# Designing a nanobody against a tetratricopeptide repeat protein

The target is a tetratricopeptide repeat protein from Proteus vulgaris, possibly a single domain of it. Such repeats are pairs of helices that commonly serve as docking surfaces for other proteins.

Target sequence: MPNTKDEFYSLIKLADDGNSEANWMVSVIYQQSGNNVEAEKYYQRSIDRQDDYMGPSAVNLGYMYDKNNNIKKAMELFHQAGDAGYYGGYQAVGTEYFLGRDIPLNFEKARFYYKKAAELGCYECQYYIDNWDGVVKLKMKDLKIEK

The binder is a nanobody, which grips mainly through three loops, CDR1 to CDR3. Residues in both proteins are numbered sequentially along the chain shown.

Starting nanobody: EVQLLESGGGLVQAGDSLRLSCAASGRRVEDLAFGWFRQAPGKEREFVAAIGWLLGITYYADSVKGRFTISRDNAKNTVYLQMNSLKPEDTAIYYCAAAWNFYNGSPKKALWYLYWGQGTQVTVSS

Predicted starting complex, target first:
Amino acid sequence: MPNTKDEFYSLIKLADDGNSEANWMVSVIYQQSGNNVEAEKYYQRSIDRQDDYMGPSAVNLGYMYDKNNNIKKAMELFHQAGDAGYYGGYQAVGTEYFLGRDIPLNFEKARFYYKKAAELGCYECQYYIDNWDGVVKLKMKDLKIEK
Amino acid sequence: EVQLLESGGGLVQAGDSLRLSCAASGRRVEDLAFGWFRQAPGKEREFVAAIGWLLGITYYADSVKGRFTISRDNAKNTVYLQMNSLKPEDTAIYYCAAAWNFYNGSPKKALWYLYWGQGTQVTVSS
């Protein structure tokens, strides 16, 4: 991570020249500084280039849309990340169905997407699948949902 | 936006305990994965502990396993690092960090964490 303005400008030049890690770092730095316009630009660039960071970029951008009350776009970006082989995308989809805050709660779809994430290597998702009945029971207790 | 504020650092003696707090705002702590990192003078920032989203699966660096415990309190929207049996080599600035998930399955890489606190100093005297 850059420690000076000169280091940051050098990082931007690397990103603009096609360096995927630099592009990721610039995206994150802009988001951390509250410059969401530039953050979105650099996240979208990673997605458009389909570089090694397109998965994490799509997930971060998806959460930016979720924050702006656009869950439909957020879910599209999460799916795009998962479809590209990045398990964090399917983990995010599963979590939205599991929590039921921005979309209706759906444990069967949550389980389905956590399983897809586990198949791509998500250890935490595999733990959820292996303990699914208990996970659902604890969630229902926390929400006090009577079904 | 997500903001993280550490507290609880201080000067203690070897063998003492200390609990660090990381108060989160802008998002619920159960929606995020959290890590604690530390940096001693002249050294690189190193991973200490992490807690995953929802069920909170925990991860520890070998050097702190069995002595440190990461936990969270969803009602207080706060993540904790309980540090027991402190040693002089635990002296560092401790940073709380958060991410949406553990990219490529590794909670140990600081590069993956999107949100960072300003840090709290822990000094362990012999």
């Amino acid at each position: 991570m850059p420690n000076t303005k000169d280091e940051f400008y050098s990082l931007i030049k690397l990103a603009d020249d096609g360096n995927s890690e630099a592009n990721w770092m610039v995206s994150v730095i802009y988001q951390q500084s509250g410059n969401n316009v530039e953050a979105e630009k650099y996240y979208q660039r990673s997605i458009d280039r389909q570089d090694d960071y397109m998965g994490p970029s799509a997930v971060n951008l998806g959460y930016m849309y979720d924050k702006n009350n656009n869950i439909k776009k957020a879910m599209e970006l999460f799916h795009q990340a998962g479809d590209a082989g990045y398990y964090g995308g399917y983990q995010a989809v599963g979590t939205e169905y599991f929590l039921g805050r921005d979309i209706p709660l759906n444990f069967e779809k949550a389980r389905f997407y956590y399983k897809k994430a586990a198949e791509l290597g998500c250890y935490e998702c595999q733990y959820y699948i292996d303990n699914w009945d208990g996970v659902v029971k604890l969630k229902m207790k926390d929400l006090k949902i009577e079904k | 936006e997500v903001q993280l504020l550490e507290s609880g650092g201080g000067l203690v003696q070897a063998g003492d305990s200390l609990r660090l707090s990381c108060a989160a705002s802008g998002r619920r702590v159960e929606d995020l994965a959290f890590g604690w990192f530390r940096q001693a003078p002249g050294k690189e920032r190193e991973f200490v502990a992490a807690i995953g989203w929802l069920l909170g699966i925990t991860y520890y660096a070998d050097s702190v396993k069995g002595r440190f415990t990461i936990s969270r309190d969803n009602a207080k929207n706060t993540v904790y690092l309980q540090m027991n049996s402190l040693k002089p080599e635990d002296t560092a600035i401790y940073y709380c960090a958060a991410a949406w998930n553990f990219y490529n399955g590794s909670p140990k890489k600081a590069l993956w964490y999107l949100y960072w606190g300003q840090g709290t100093q822990v000094t362990v005297s012999s």

The modelled site is mostly helical and rich in aromatic residues, including the target's Trp24, Tyr63, Tyr87 and Tyr128, with loop residues such as Tyr53 and Arg101 at its edges. CDR3 covers much of it, CDR2 lies against the Tyr127 and Tyr128 region, and CDR1 sits near Arg101. Every structure and every verdict on binding here is computed; none has been tested by experiment. Each mutant is compared with the reference, the best design so far.

1. The first mutant carries L114Y, late in CDR3, and ranks worse, so the starting design remains the reference. Leu114 packs against the target's Val28 and Gln31, while its backbone hydrogen-bonds to Gln32. Tyr114 keeps the packing and adds Asn60, but the backbone bond is gone. The bulkier, more polar ring may fit less comfortably here.

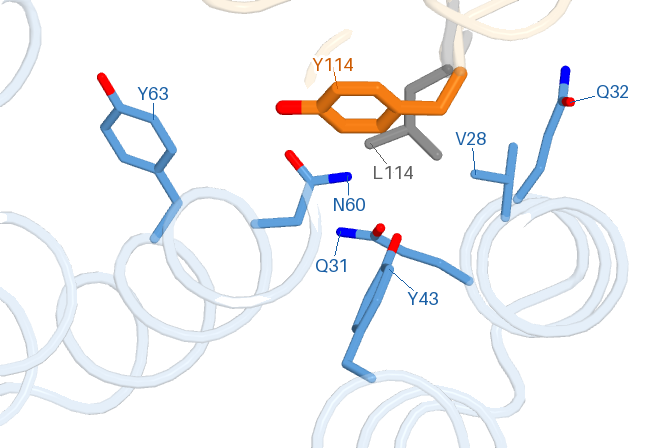
Close-up of L114Y, with the old side chain in gray, the new one in orange and the target's Val28, Gln31, Gln32, Tyr43, Asn60 and Tyr63 in blue. The close-ups each come from a single predicted structure, whose polar contacts are dashed; the text counts only contacts that most of the models share.

2. W100Y + G105N changes two CDR3 positions, and the mutant is a far better predicted binder; it becomes the reference. Trp100 packs on the target's Tyr63, and Tyr100 touches Asn60 as well. Gly105 offers only a backbone hydrogen bond to Tyr87. Asn105 keeps that bond, and its side chain adds hydrogen bonds to Tyr87 and to the backbone of Gly121 and Tyr123. A polar side chain plausibly suits this spot, though the pair was tested together and the gain cannot be divided between them.

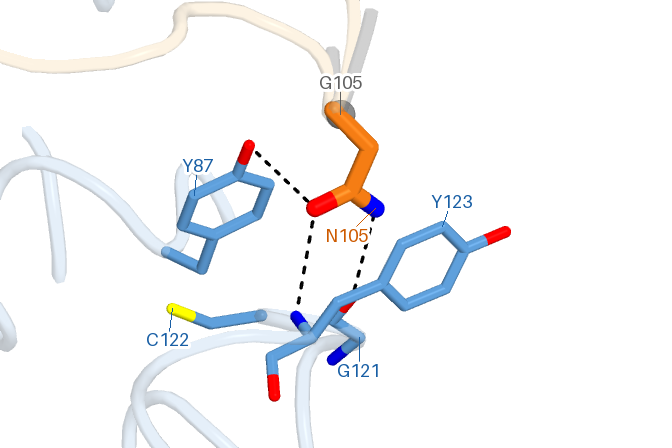
Close-up of G105N with the target's Tyr87, Gly121, Cys122 and Tyr123.

3. Y113Q + L114P alters neighbors near the end of CDR3 and is expected to reduce affinity by a large margin, so the reference stands. Tyr113 makes only marginal contact with the target's Val28 and Gln32, whereas Leu114 has the packing and backbone bond described above. In the mutant, neither new residue settles into a reliable position. Proline's rigid backbone may be poorly suited to this stretch, but the two effects are not separated.

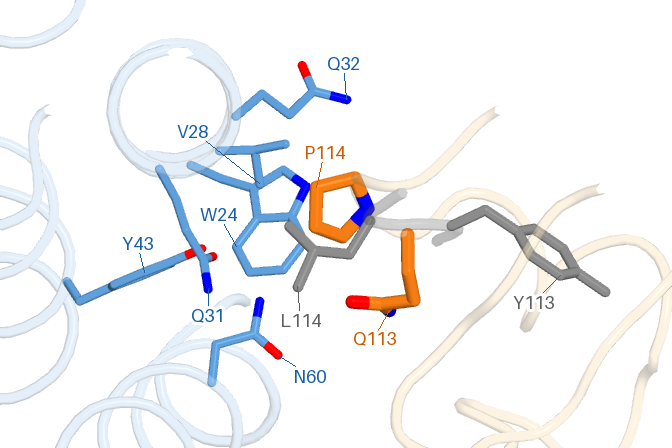
Close-up of L114P and Y113Q with the target's Trp24, Val28, Gln31, Gln32, Tyr43 and Asn60.

4. N105L replaces the CDR3 asparagine with leucine, and the mutant ranks far worse; the reference is unchanged. Asn105's hydrogen bonds to the target's Tyr87, Gly121 and Tyr123 all vanish, leaving Leu105 with faint contact to Pro56 and Tyr87. The backbone bonds from the binder's Phe102 and Asn104 to Tyr87 go too. The likely reason is simple: leucine's side chain cannot hydrogen-bond.

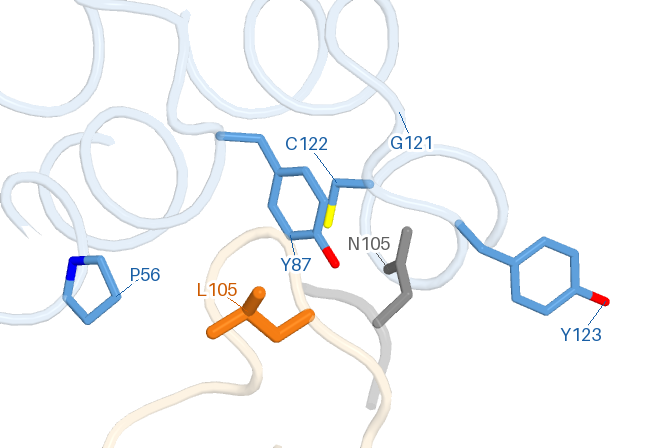
Close-up of N105L with the target's Pro56, Tyr87, Gly121, Cys122 and Tyr123.

5. With Y100I, an aromatic CDR3 residue becomes aliphatic, and the mutant strongly underperforms the reference in silico, so it is set aside. Tyr100 packs on the target's Asn60 and Tyr63; Ile100 holds on to Tyr63 alone. Nearby, Phe102 loses its contact with Glu124. An aromatic ring is probably the better partner for Tyr63.

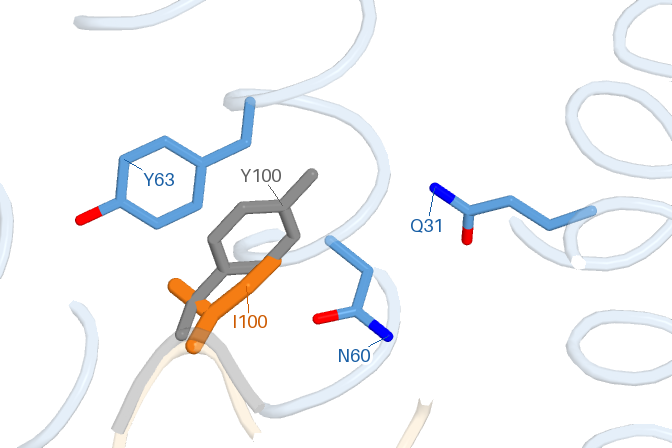
Close-up of Y100I with the target's Gln31, Asn60 and Tyr63.

6. F102I, also in CDR3, makes a poorer predicted binder, and the reference is retained. Phe102 packs on the target's Glu124 and makes a backbone hydrogen bond to Tyr87. Ile102 loses that bond and only grazes Gln91 and Glu124. The binder's Tyr103 also shifts, giving up Trp24 and Pro56 for Tyr87 and Gly88. The smaller, nonaromatic side chain may fill this position less well.

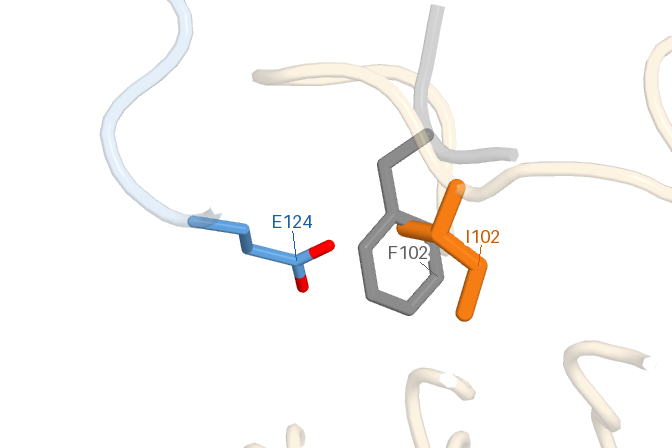
Close-up of F102I with the target's Glu124.

7. Y103M + L114H is expected to reduce affinity greatly, leaving the reference in place. Tyr103 sits among the target's Trp24, Pro56, Val59, Asn60 and Tyr86, with a hydrogen bond to Asn60; Met103 retains only Val59 and Tyr86. His114 trades Leu114's contacts with Val28, Gln31 and Gln32 for packing and a hydrogen bond at Asn60. Methionine lacks tyrosine's ring and hydroxyl, a probable handicap, but the share owed to each substitution is unknown.

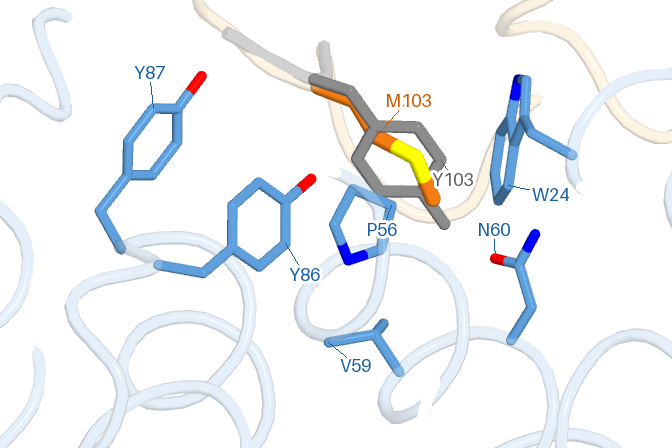
Close-up of Y103M with the target's Trp24, Pro56, Val59, Asn60, Tyr86 and Tyr87.

8. L111P, toward the end of CDR3, ranks worse than the reference, which carries on. Leu111 packs on the target's Glu21, Trp24 and Met25 and makes a backbone hydrogen bond to Trp24. Pro111 has no lasting contact with the target. The binder's Arg28 also loses its salt bridge with Glu146. Proline's rigidity is a plausible cause.

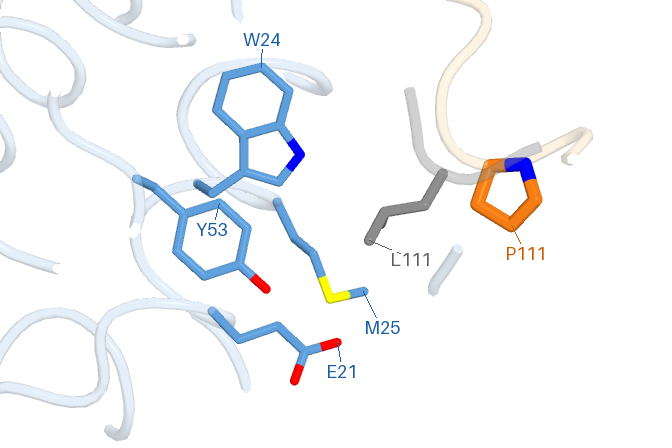
Close-up of L111P with the target's Glu21, Trp24, Met25 and Tyr53.

9. G52P + N105M pairs a CDR2 change with one in CDR3, and the mutant is a far poorer predicted binder; the reference does not move. Pro52 gains packing on the target's Glu124, which Gly52 only brushes. Met105, however, replaces Asn105's hydrogen bonds with weak contacts to Pro56, Tyr86 and Tyr87. Methionine's inability to replace those bonds probably matters, though G52P may contribute.

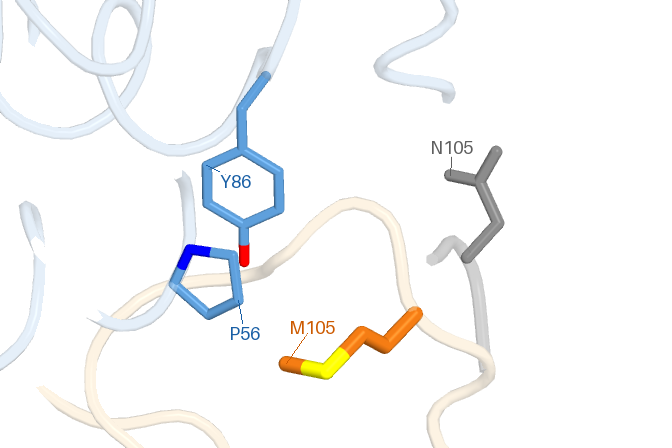
Close-up of N105M, with the old binder laid onto the new pose, and the target's Pro56 and Tyr86.

10. W53S swaps a large CDR2 aromatic for a small polar residue, and the mutant outperforms the reference in silico, taking its place. Trp53 packs on the target's Gln91, Thr95, Tyr114 and Tyr128, with a backbone hydrogen bond to Tyr128. Ser53 keeps only the backbone bond, and the neighboring Leu54 loses Phe98. The contacts, being fewer, do not explain the improvement.

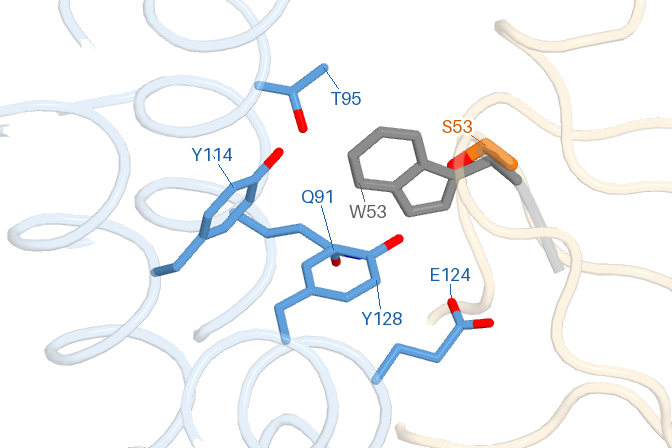
Close-up of W53S with the target's Gln91, Thr95, Tyr114, Glu124 and Tyr128.

11. L111K + W112F changes two adjacent CDR3 residues and ranks about level with the reference, which is kept. Leu111 packs on the target's Glu21, Trp24, Met25 and Tyr53; Lys111 gives up that packing but hydrogen-bonds to Tyr53 and retains the backbone bond to Trp24. Phe112 still packs on Trp24, Tyr53 and Pro56, as Trp112 does. Lysine's new polar contact may offset some of the lost packing.

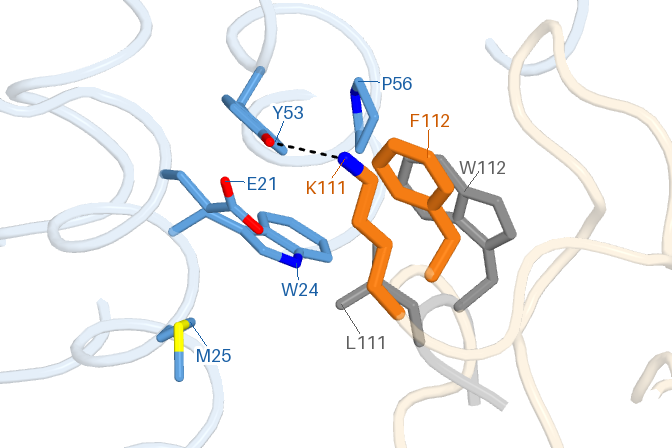
Close-up of L111K and W112F with the target's Glu21, Trp24, Met25, Tyr53 and Pro56.

12. S53R + F102M joins a CDR2 change to a CDR3 change and ranks far worse, so the reference holds. Arg53 keeps the backbone bond to the target's Tyr128 and adds a hydrogen bond to Tyr63. Met102 keeps its backbone bond to Tyr87 but loses Glu124, and the binder's Tyr103 parts from Trp24 and Asn60. Arginine's bulk and charge may disturb the fit, yet the pairing leaves the main culprit uncertain.

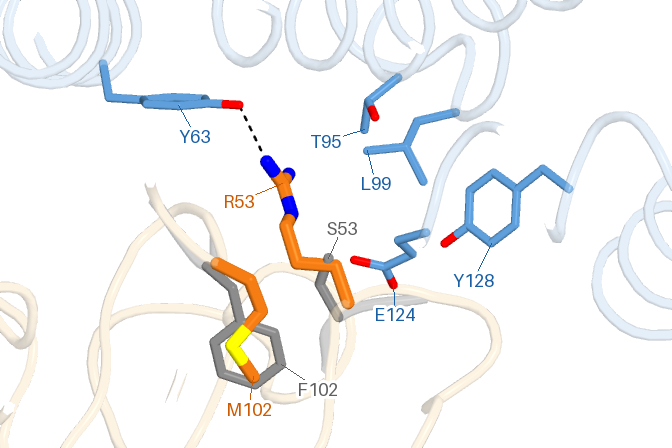
Close-up of S53R and F102M with the target's Tyr63, Thr95, Leu99, Glu124 and Tyr128.

13. W112F on its own is a poorer predicted binder, and the reference stays. Trp112 packs on the target's Trp24, Tyr53 and Pro56, while Phe112 reaches only the first two. The smaller ring probably covers less of this patch.

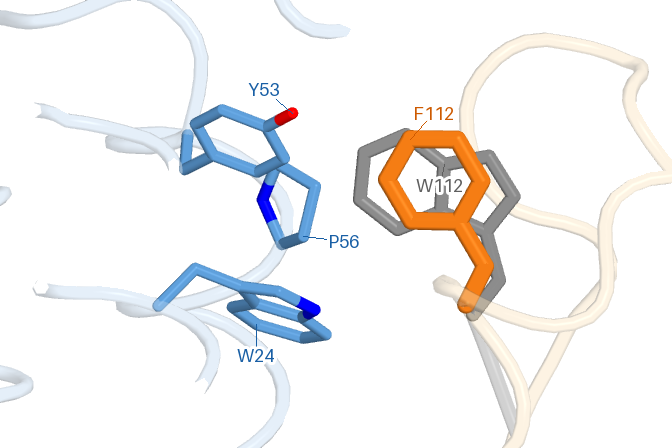
Close-up of W112F with the target's Trp24, Tyr53 and Pro56.

14. R28N + Y100W alters CDR1 and CDR3 together, with predicted binding about equal to the reference, which remains. Arg28 forms a salt bridge with the target's Glu146 but lies close to the like-charged Arg101; Asn28 has only slight contact with Arg101. Trp100 keeps packing on Tyr63 but loses Tyr100's contacts with Gln31 and Asn60. Retaining an aromatic ring against Tyr63 may help explain the small change, though opposing effects could also cancel.

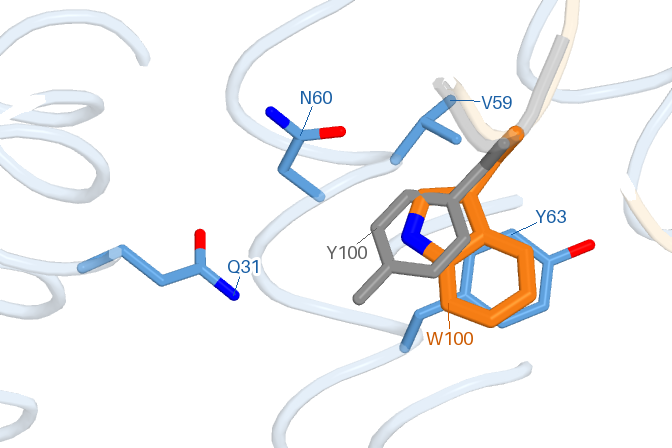
Close-up of Y100W with the target's Gln31, Val59, Asn60 and Tyr63.

15. D31S, in CDR1, also ranks about the same, so it is not carried forward. Asp31 makes a salt bridge with the target's Arg101, and Ser31 replaces it with a hydrogen bond. The binder's Glu30 gains its own salt bridge to Arg101, which may compensate for the lost charge.

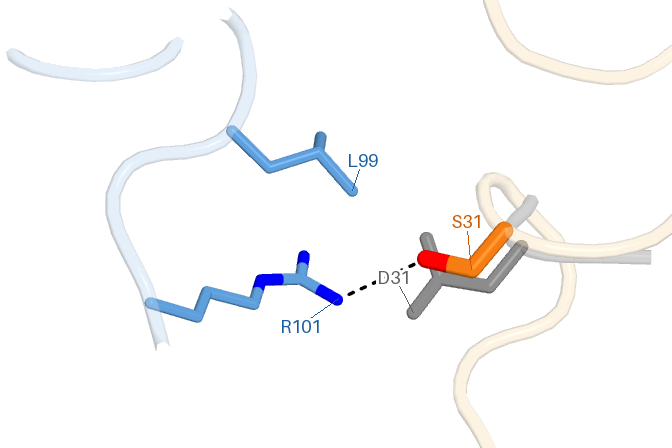
Close-up of D31S with the target's Leu99 and Arg101.

The overall best is therefore the starting nanobody with W53S + W100Y + G105N, which ranks far better than the start.

Final nanobody: EVQLLESGGGLVQAGDSLRLSCAASGRRVEDLAFGWFRQAPGKEREFVAAIGSLLGITYYADSVKGRFTISRDNAKNTVYLQMNSLKPEDTAIYYCAAAYNFYNNSPKKALWYLYWGQGTQVTVSS

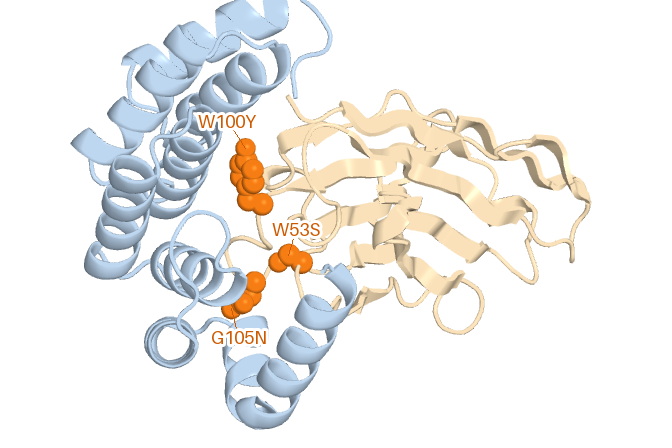
The whole final complex, with the target in pale blue, the binder in pale orange and the side chains that differ from the start as orange spheres.

## What this target wants from a binder

The predictions favor a CDR3-centered interface. Position 105 wants asparagine, whose side chain can hydrogen-bond around the target's Tyr87, Gly121 and Tyr123; leucine fares far worse, and so does methionine in a paired test. Position 100 favors an aromatic residue against Tyr63: isoleucine is costly, while tryptophan looks tolerable, though it was tested only alongside other changes.

Phenylalanine suits position 102 better than isoleucine, and tryptophan suits 112 better than phenylalanine alone. Leucine is favored at 114, where tyrosine ranks worse and the proline and histidine mutants, each with a second substitution, do much worse. Tyrosine at 103 is well placed near Trp24 and Asn60, but its value was never isolated. At 111, leucine beats proline, and lysine may be workable, as it was level when paired with W112F.

In CDR2, small, polar serine is preferred to tryptophan at 53; arginine is a doubtful choice, tested only with F102M. In CDR1, serine can stand in for aspartate at 31 with little predicted change, so that salt bridge to Arg101 looks replaceable. The main things to avoid are aliphatic side chains at 100 and 105, and proline at 111 and probably 114. More contact is not always better, as position 53 shows.